A histidine, whose ring can both stack and form hydrogen bonds, sits on a helix of the chaperone NapD from the Terrabacteria group. That helix and the neighboring strands form the site addressed here by an antibody Fv. Every structure and every effect on binding is a computational judgment of the interface, and none is measured.

Target sequence: MVISSLVVETMPDRTDDVARELALREGVEVHETNGHKIVVTIEADTVDDSHDIASGFIGIEGVTGINLVYANFEDDPTLAEAGTR

Starting Fv: VH: QVQLQQSGPRLVRPSQTLSLTCAISGDSSSSGTVAWSWIRQSPSRGLEWLGRTYYFLKWFNDYAVSVKSRITVNPDTSRNQFTLQLNSVTPEDTALYYCAREEETEGGGGHLYFDYWGQGTLVTVSS VL: QSALTQPASVSGSPGQSITISCTGTSSGGVNINYVNWYQQHPDKAPKVLLYEASKRPSGVSSRFSGSKSGNTASLTISGLQAEDQADYHCSSGIIFRPTVFGGGTKLTVL

Backbone model:
Amino acid sequence: MVISSLVVETMPDRTDDVARELALREGVEVHETNGHKIVVTIEADTVDDSHDIASGFIGIEGVTGINLVYANFEDDPTLAEAGTR
Amino acid sequence: QVQLQQSGPRLVRPSQTLSLTCAISGDSSSSGTVAWSWIRQSPSRGLEWLGRTYYFLKWFNDYAVSVKSRITVNPDTSRNQFTLQLNSVTPEDTALYYCAREEETEGGGGHLYFDYWGQGTLVTVSS
Amino acid sequence: QSALTQPASVSGSPGQSITISCTGTSSGGVNINYVNWYQQHPDKAPKVLLYEASKRPSGVSSRFSGSKSGNTASLTISGLQAEDQADYHCSSGIIFRPTVFGGGTKLTVL
Repeated sequence: MVISSLVVETMPDRTDDVARELALREGVEVHETNGHKIVVTIEADTVDDSHDIASGFIGIEGVTGINLVYANFEDDPTLAEAGTR
Repeated sequence: QVQLQQSGPRLVRPSQTLSLTCAISGDSSSSGTVAWSWIRQSPSRGLEWLGRTYYFLKWFNDYAVSVKSRITVNPDTSRNQFTLQLNSVTPEDTALYYCAREEETEGGGGHLYFDYWGQGTLVTVSS
Repeated sequence: QSALTQPASVSGSPGQSITISCTGTSSGGVNINYVNWYQQHPDKAPKVLLYEASKRPSGVSSRFSGSKSGNTASLTISGLQAEDQADYHCSSGIIFRPTVFGGGTKLTVL
């Protein structure tokens, strides 16, 4: 299980619509909105699944940026090369 | 200061795979997102970004739609390099190829710019 | 077709100021706040002049400045010099999405 926390940035007039669309996504939870930044978490089985979900956010109309804030991937069985760099 | 040094063949026959290597040297300490890209340039198309590799929990890629079915960009961390493979080339793939480092801007959000470029490799695809 | 449009050429005389535009062609696809500018002399690799629309890396002359309005980013070169004769490229890139370049602008110093 991988839990990731991201900040999704939006155009000024799109924040509420983006937040609604994010909240409909499986494994995605919207926690708060501050200005044009939306804090979300993604819960997925693997790092690949988490990346696929996150990369899909960029396709939402009005999304202007995505930042990874936190990730916990201790249950991902593919983790042999978590980089220290 | 980062230096990018390119290597690879300058002539490739149609239908073969174009393979280029970019060696990275110098101090590359950065706390933001860093990506490693290939760009090509021709008189008819100008600068054309082809693809990148980047670390997001592990190594992933973004590719230009125009080449997505034929391109692979791989990191080689053991040699401090990254590579381009472009399959099934045609004469339309003749171009000057650059590798470049992308660095996240100060505004964050995953926005990138090219802060270091390789010297360029002119690759001709011809019989 | 590129999502960023530049004029094909511009010209100016030494000492003048010139401006090169870079206009987004579709709303929501390119954030003009994050347009970057590159200078390329003949037979040389491009080098960054500006990033994030207006930020200047160390070593880049203050004669180069950037601005934005609406869907257009602009590069201004003041006090034009012969060495400024080059190609100028704008671009925009974000993780998860393809990077785009403008078509490039050839600056001639008369």

The prefixes H: and L: mark the antibody's heavy and light chains, and target residues carry no prefix. Numbering is sequential along each chain.

Initially, CDR-H2 surrounds the histidine, His51, with H:Tyr54, H:Phe56 and H:Phe60, while H:Lys58 forms a salt bridge with Asp48. CDR-H3 follows the strand from Thr64 to Asn67, and CDR-L3 covers the helix from His51 to Ile58. Each mutant is built from and compared with the best design so far, called the parent sequence.

The first mutant combines H:Y55L, H:L57R, H:F60L and H:G107S, and it is predicted to impair binding severely. In the parent sequence, H:Leu57 lies against Val47, Ala71 and Phe73, and H:Phe60 against Val47, Asp48 and His51. The mutant cannot be placed reliably on the target, so no single substitution can be blamed.

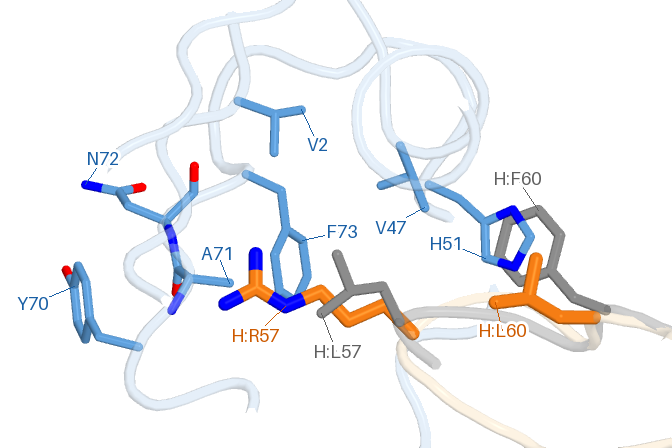
H:L57R and H:F60L laid onto the parent pose near Val47, His51, Ala71 and Phe73, with old side chains gray, new ones orange and target residues blue. Here and below, any dashes link polar atoms that lie close in one sampled model; the description keeps to bonds found in a majority of the models.

The binder with H:L57Y and H:G110N is a weaker predicted hit than the parent sequence. The tyrosine trades Val47 for Leu68, and the asparagine forms a hydrogen bond to the Ile66 backbone. Elsewhere, L:Arg97 loses its bond to the Ile58 backbone, suggesting that a local gain can carry a distant cost.

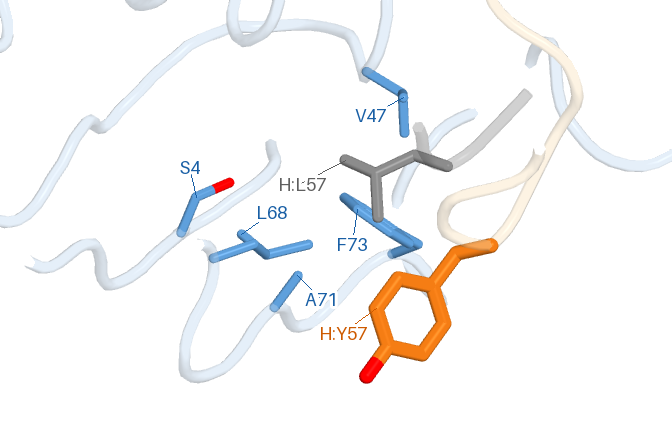
H:L57Y with Val47, Leu68, Ala71 and Phe73.

When it comes to H:Y55F with L:F96D, predicted binding gets much worse. No dependable binding mode emerges. The parent's L:Phe96 rests among His51, Ala54, Ser55 and Ile66, where burying a carboxylate is probably costly, although the hydroxyl of H:Tyr55 is removed too.

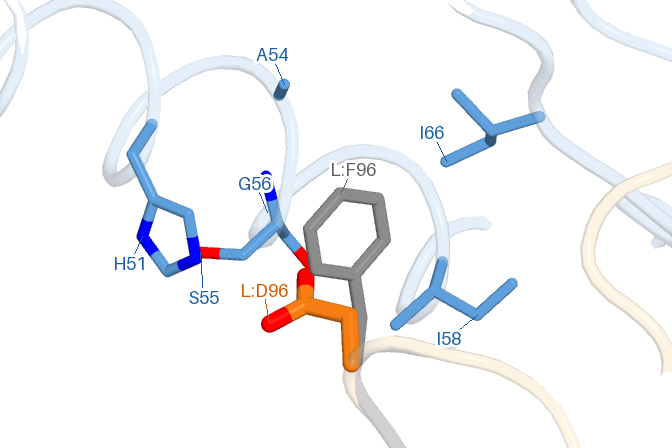
L:F96D laid onto the parent pose beside His51, Ala54, Ser55 and Ile66.

Through H:L57W, H:G109H, L:F96S and L:R97Y the binder is modified in three loops, and its computed affinity falls sharply. Nonpolar contacts from H:Leu57 and L:Phe96 are at stake, as are the hydrogen bonds from H:Gly109 to Ile66 and Asn67. The modeled complex is too uncertain to show which change matters most.

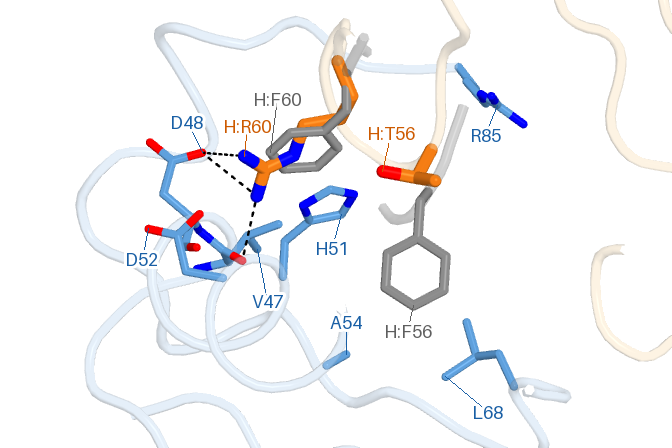
H:F60R and H:F56T with Val47, Asp48, His51 and Leu68.

Correction of order: that pairing of H:F60R and H:F56T belongs to a separate mutant, made just before the one containing H:L57W.

The mutant with H:Y55E, H:F56T, H:F60R and L:G28F is also predicted to bind far more weakly. It replaces the phenyl rings flanking His51 with a small polar side chain and a charged one. Lost nonpolar cover is a plausible cause, but there is no trustworthy pose to confirm it.

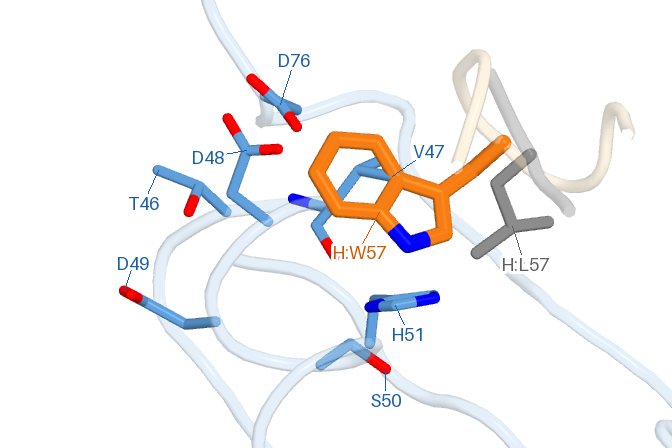
H:L57W laid onto the parent pose near Val47, Asp48, Ser50 and His51.

The binder with H:Y55M and L:F96L is a weaker predicted hit than the parent sequence. Leucine still meets His51, Ala54 and Ser55, but touches Ile58 in place of Ile66, so the larger ring may be better at bridging helix and strand. Methionine also gives up the hydrogen bond from H:Tyr55 to the Gly83 backbone.

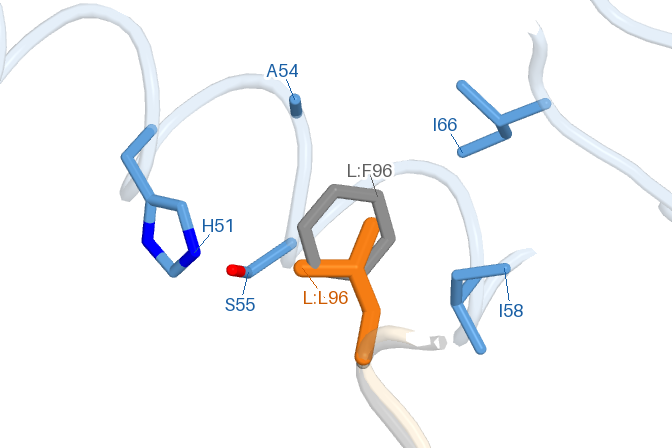
L:F96L with His51, Ala54, Ser55, Ile58 and Ile66.

With H:L57V and H:G109H, modeled binding gets worse. The shorter valine loses Ala71. Histidine reaches Glu9 and hydrogen-bonds to Lys37, but the glycine's backbone bonds to Ile66 and Asn67 disappear, and side-chain contacts may be poor compensation for that pairing. Meanwhile H:Phe56 gains Ala71 and H:Phe60 leaves Asp48.

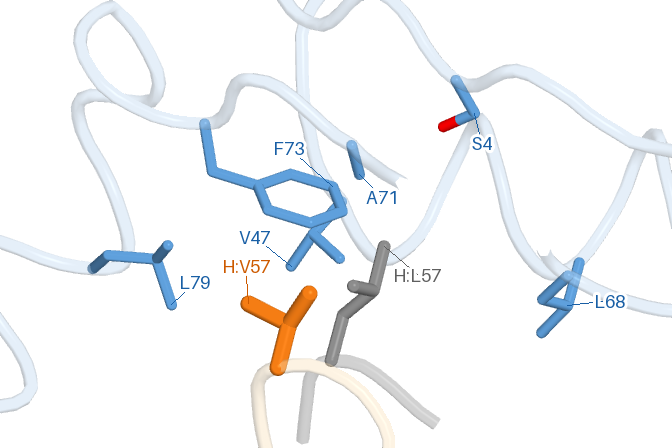
H:L57V with Val47, Leu68, Ala71 and Phe73.

The substitutions H:L57F and L:I94Y modify the binder, and its expected affinity falls steeply. Both put rings in place of aliphatic side chains, one beside Val47 and Phe73, the other against Ile58. Crowding is possible, but the mutant's position on the target is unresolved.

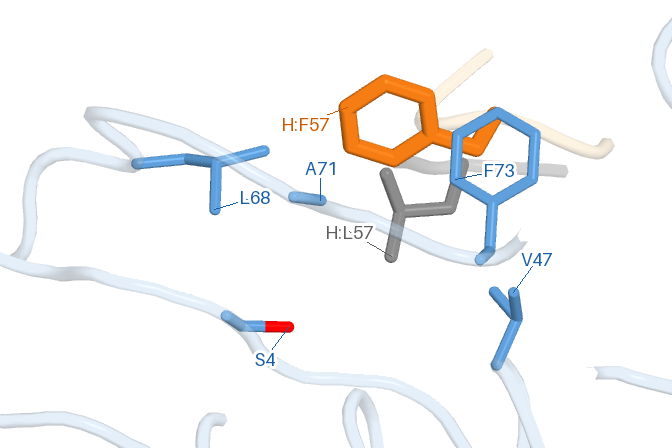
H:L57F with Ser4, Val47, Ala71 and Phe73.

Modeled next are H:Y54F, H:L57I, H:F60L and H:G109N, which together appear to impair binding greatly. Although mostly conservative, they remove the hydroxyl that bonds to His51, reshape side chains at Val47 and replace the strand-pairing glycine. No credible complex is available to separate these effects.

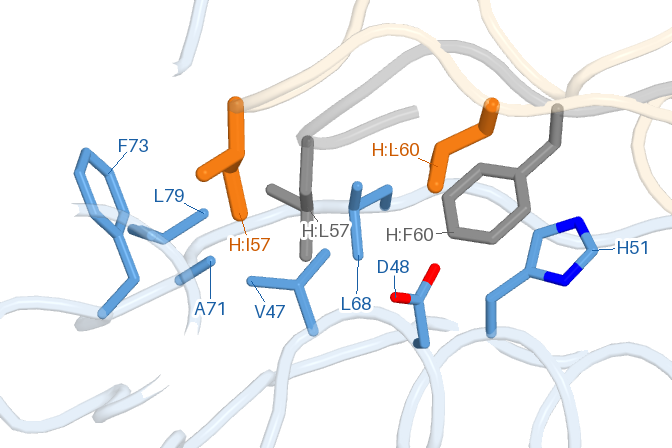
H:L57I and H:F60L with Val47, Asp48, His51 and Phe73.

The binder with H:F60R and L:I94F is a far weaker predicted hit than the parent sequence. Its placement is again uncertain. Arginine might seem a natural partner for Asp48, but this position also faces Val47 and the His51 ring, which may prefer a nonpolar neighbor. The added bulk beside Ile58 could equally be responsible.

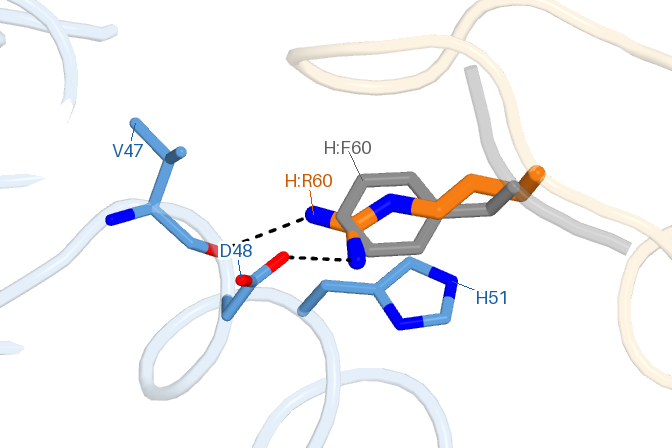
H:F60R with Val47, Asp48 and His51.

As for H:Y54F with H:F56H, computed binding gets worse. H:Phe54 cannot make the tyrosine's hydrogen bond and only grazes His51, while H:His56 keeps Leu68 but leaves His51. The binder shifts, bringing L:Phe96 to Leu68 and drawing H:Leu57 from Ala71 and H:Phe60 from Asp48. A looser hold on His51 is a likely explanation.

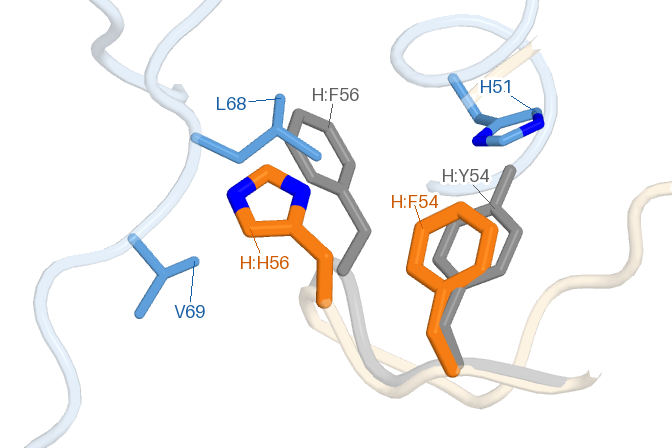
H:F56H and H:Y54F near His51, Leu68 and Val69, with the parent laid onto the new pose.

Through H:Y54D, H:Y55D, L:G28L and L:I94L the binder is altered, and its predicted affinity falls. Neither aspartate engages the target steadily, so the bonds to His51 and Gly83 are gone. L:Leu94 retains Ile58, and L:Leu28 makes no lasting contact. In the shifted pose H:Trp59 meets Val47 and His51, but H:Leu57 and H:Lys58 both lose Val47.

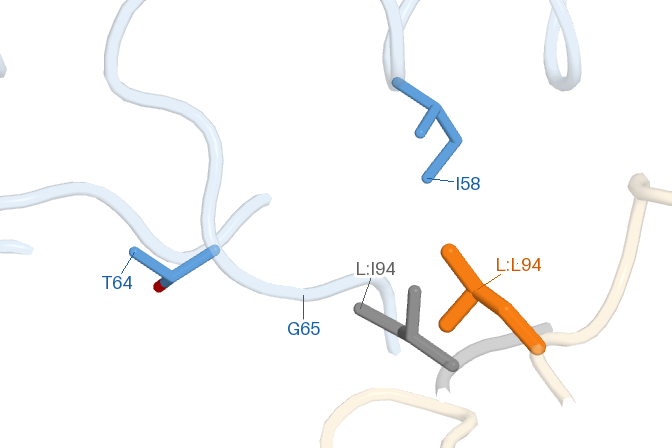
L:I94L with Ile58, Thr64 and Gly65.

What is modeled in this case is H:Y55L with L:Y34N, and it appears to enhance binding. Leucine gives up the Gly83 hydrogen bond and merely brushes Thr84 and Arg85, while position L:34 has no stable target contact before or after. The contacts do not explain the gain. Both substitutions enter the parent sequence.

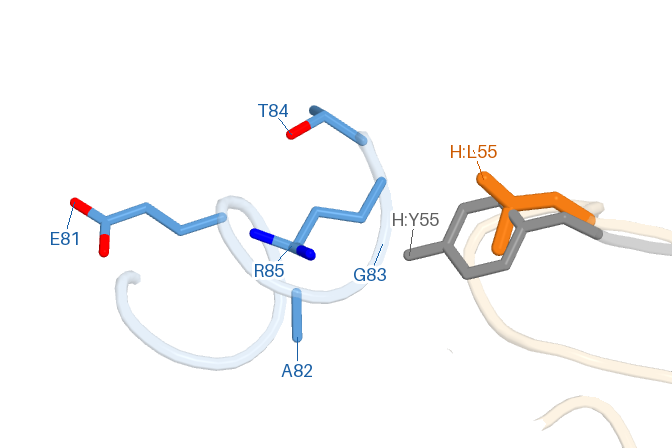
H:Y55L with Gly83, Thr84 and Arg85.

The binder with H:L55Y and H:G109S is a much weaker predicted hit than this new parent sequence. The restored tyrosine finds no steady partner. Serine keeps the backbone bond to Ile66 but loses the one to Asn67. Glycine's conformational freedom may suit this strand best, though the reversion at H:55 prevents a firm assignment.

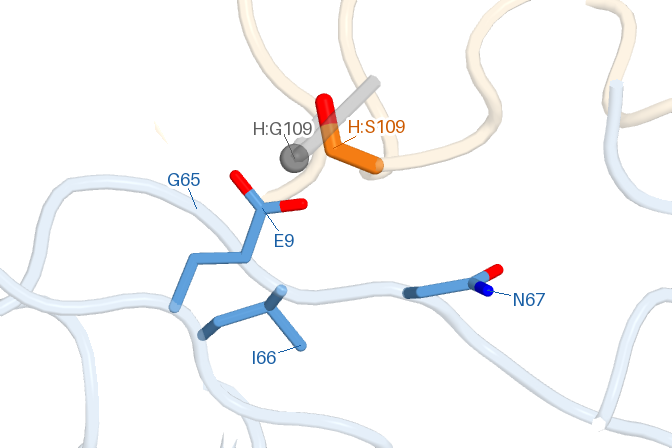
H:G109S with Glu9, Gly65, Ile66 and Asn67.

When it comes to H:T33I with L:I94M, predicted binding gets better. Methionine keeps Ile58 and extends to Gly65, suggesting that a long, flexible side chain fits between helix and strand. The isoleucine in CDR-H1 makes no persistent contact here, but could contribute indirectly. Both are carried forward.

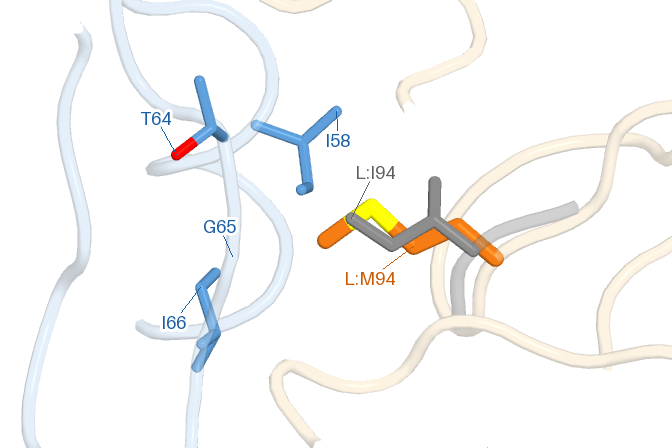
L:I94M with Ile58, Thr64, Gly65 and Ile66.

The binder is modified through H:F60W and L:V30S, and its computed affinity holds about steady. Tryptophan keeps His51 but not Val47 or Asp48, and L:Ser30 stays off the interface. H:Phe56 gains Leu6, H:Leu57 moves from Val47 and Ala71 to Ser50 and His51, and H:Tyr54 loses its hydrogen bond. Gains and losses seem to cancel, and the parent sequence is retained.

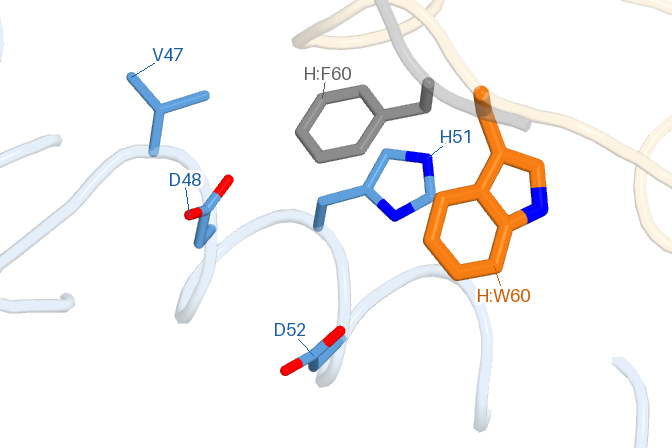
H:F60W with Val47, Asp48, His51 and Asp52.

Modeling L:G29R with L:N33W suggests that binding is essentially unaffected. Neither original CDR-L1 residue holds the target, nor does the arginine. The tryptophan reaches Thr64, apparently too peripheral a contact to matter much, and neither substitution is kept.

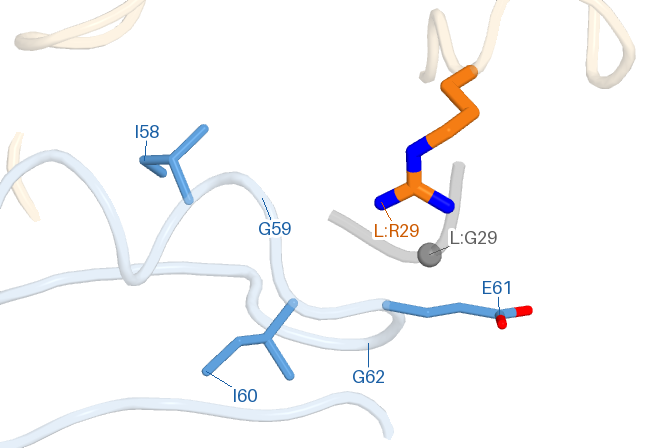
L:G29R with Ile58, Gly59 and Glu61, the parent being laid onto the new pose.

The binder with H:S28P, H:L57D, H:F60V and L:R97S is a stronger predicted hit than the parent sequence. Locally, contacts shrink: H:Asp57 keeps Val47 but releases Leu68, Ala71 and Phe73, H:Val60 keeps only His51, and L:Ser97 touches Ile58 without the former hydrogen bond. H:Pro28 has no steady partner. However, the pose shifts, bringing H:Ile33 onto Leu68 and H:Phe56 onto Ser4 and Leu6. Smaller side chains may let the binder settle against the strands, though no substitution can be credited alone. All four are adopted.

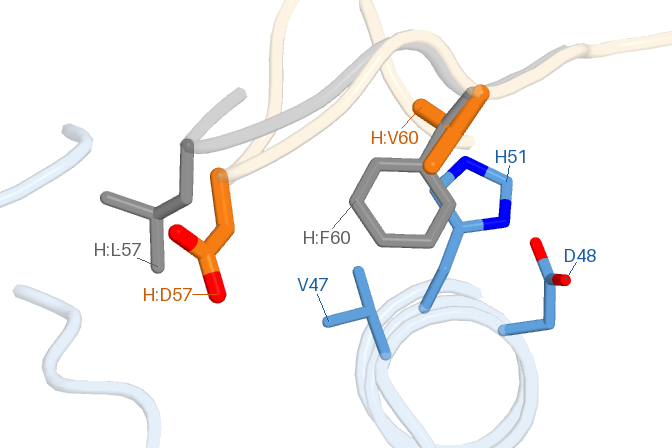
H:L57D and H:F60V near Val47, Asp48 and His51, with the parent laid onto the new pose.

This mutant is the best design overall, with a confidently modeled interface and far better predicted binding than the start. It carries H:S28P, H:T33I, H:Y55L, H:L57D, H:F60V, L:Y34N, L:I94M and L:R97S.

Final Fv: VH: QVQLQQSGPRLVRPSQTLSLTCAISGDPSSSGIVAWSWIRQSPSRGLEWLGRTYLFDKWVNDYAVSVKSRITVNPDTSRNQFTLQLNSVTPEDTALYYCAREEETEGGGGHLYFDYWGQGTLVTVSS VL: QSALTQPASVSGSPGQSITISCTGTSSGGVNINNVNWYQQHPDKAPKVLLYEASKRPSGVSSRFSGSKSGNTASLTISGLQAEDQADYHCSSGMIFSPTVFGGGTKLTVL

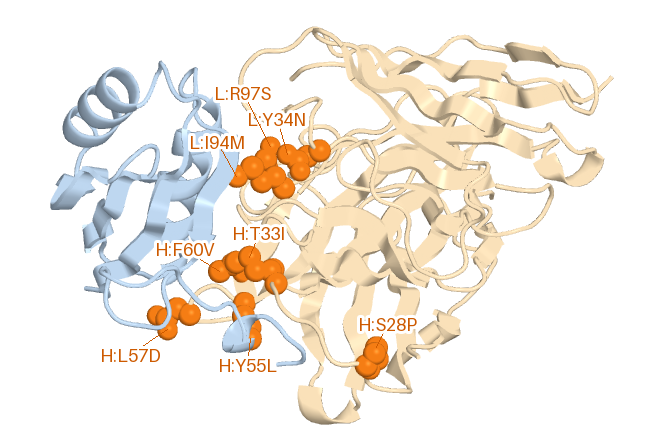
The whole final complex, with the target pale blue, the binder pale orange and side chains that differ from the start as orange spheres.

The predictions favor a binder that encloses His51 and covers the nonpolar surface running to Ile58, Ile66 and Leu68. Aromatic rings at H:56 and L:96 bridge helix and strands, while H:Tyr54 and the framework residue H:Asp62 hydrogen-bond to His51, and H:Lys58 pairs with Asp48. Flexible methionine at L:94 and isoleucines at H:33 and L:95 extend the nonpolar cover. Along the strand, the models favor glycines at H:109 and H:110 for backbone pairing with Ile66, supported by H:His111 at the Thr64 backbone.

Positions H:57, H:60 and L:97 can be small, at least in combination, with H:60 remaining nonpolar. Because every mutant has several substitutions, the cautions are inferences. The predictions disfavor replacing H:Gly109, removing the phenyl rings at H:56 or L:96, dropping the H:Tyr54 hydroxyl, placing arginine at H:60, and introducing aromatic bulk at H:57 or L:94.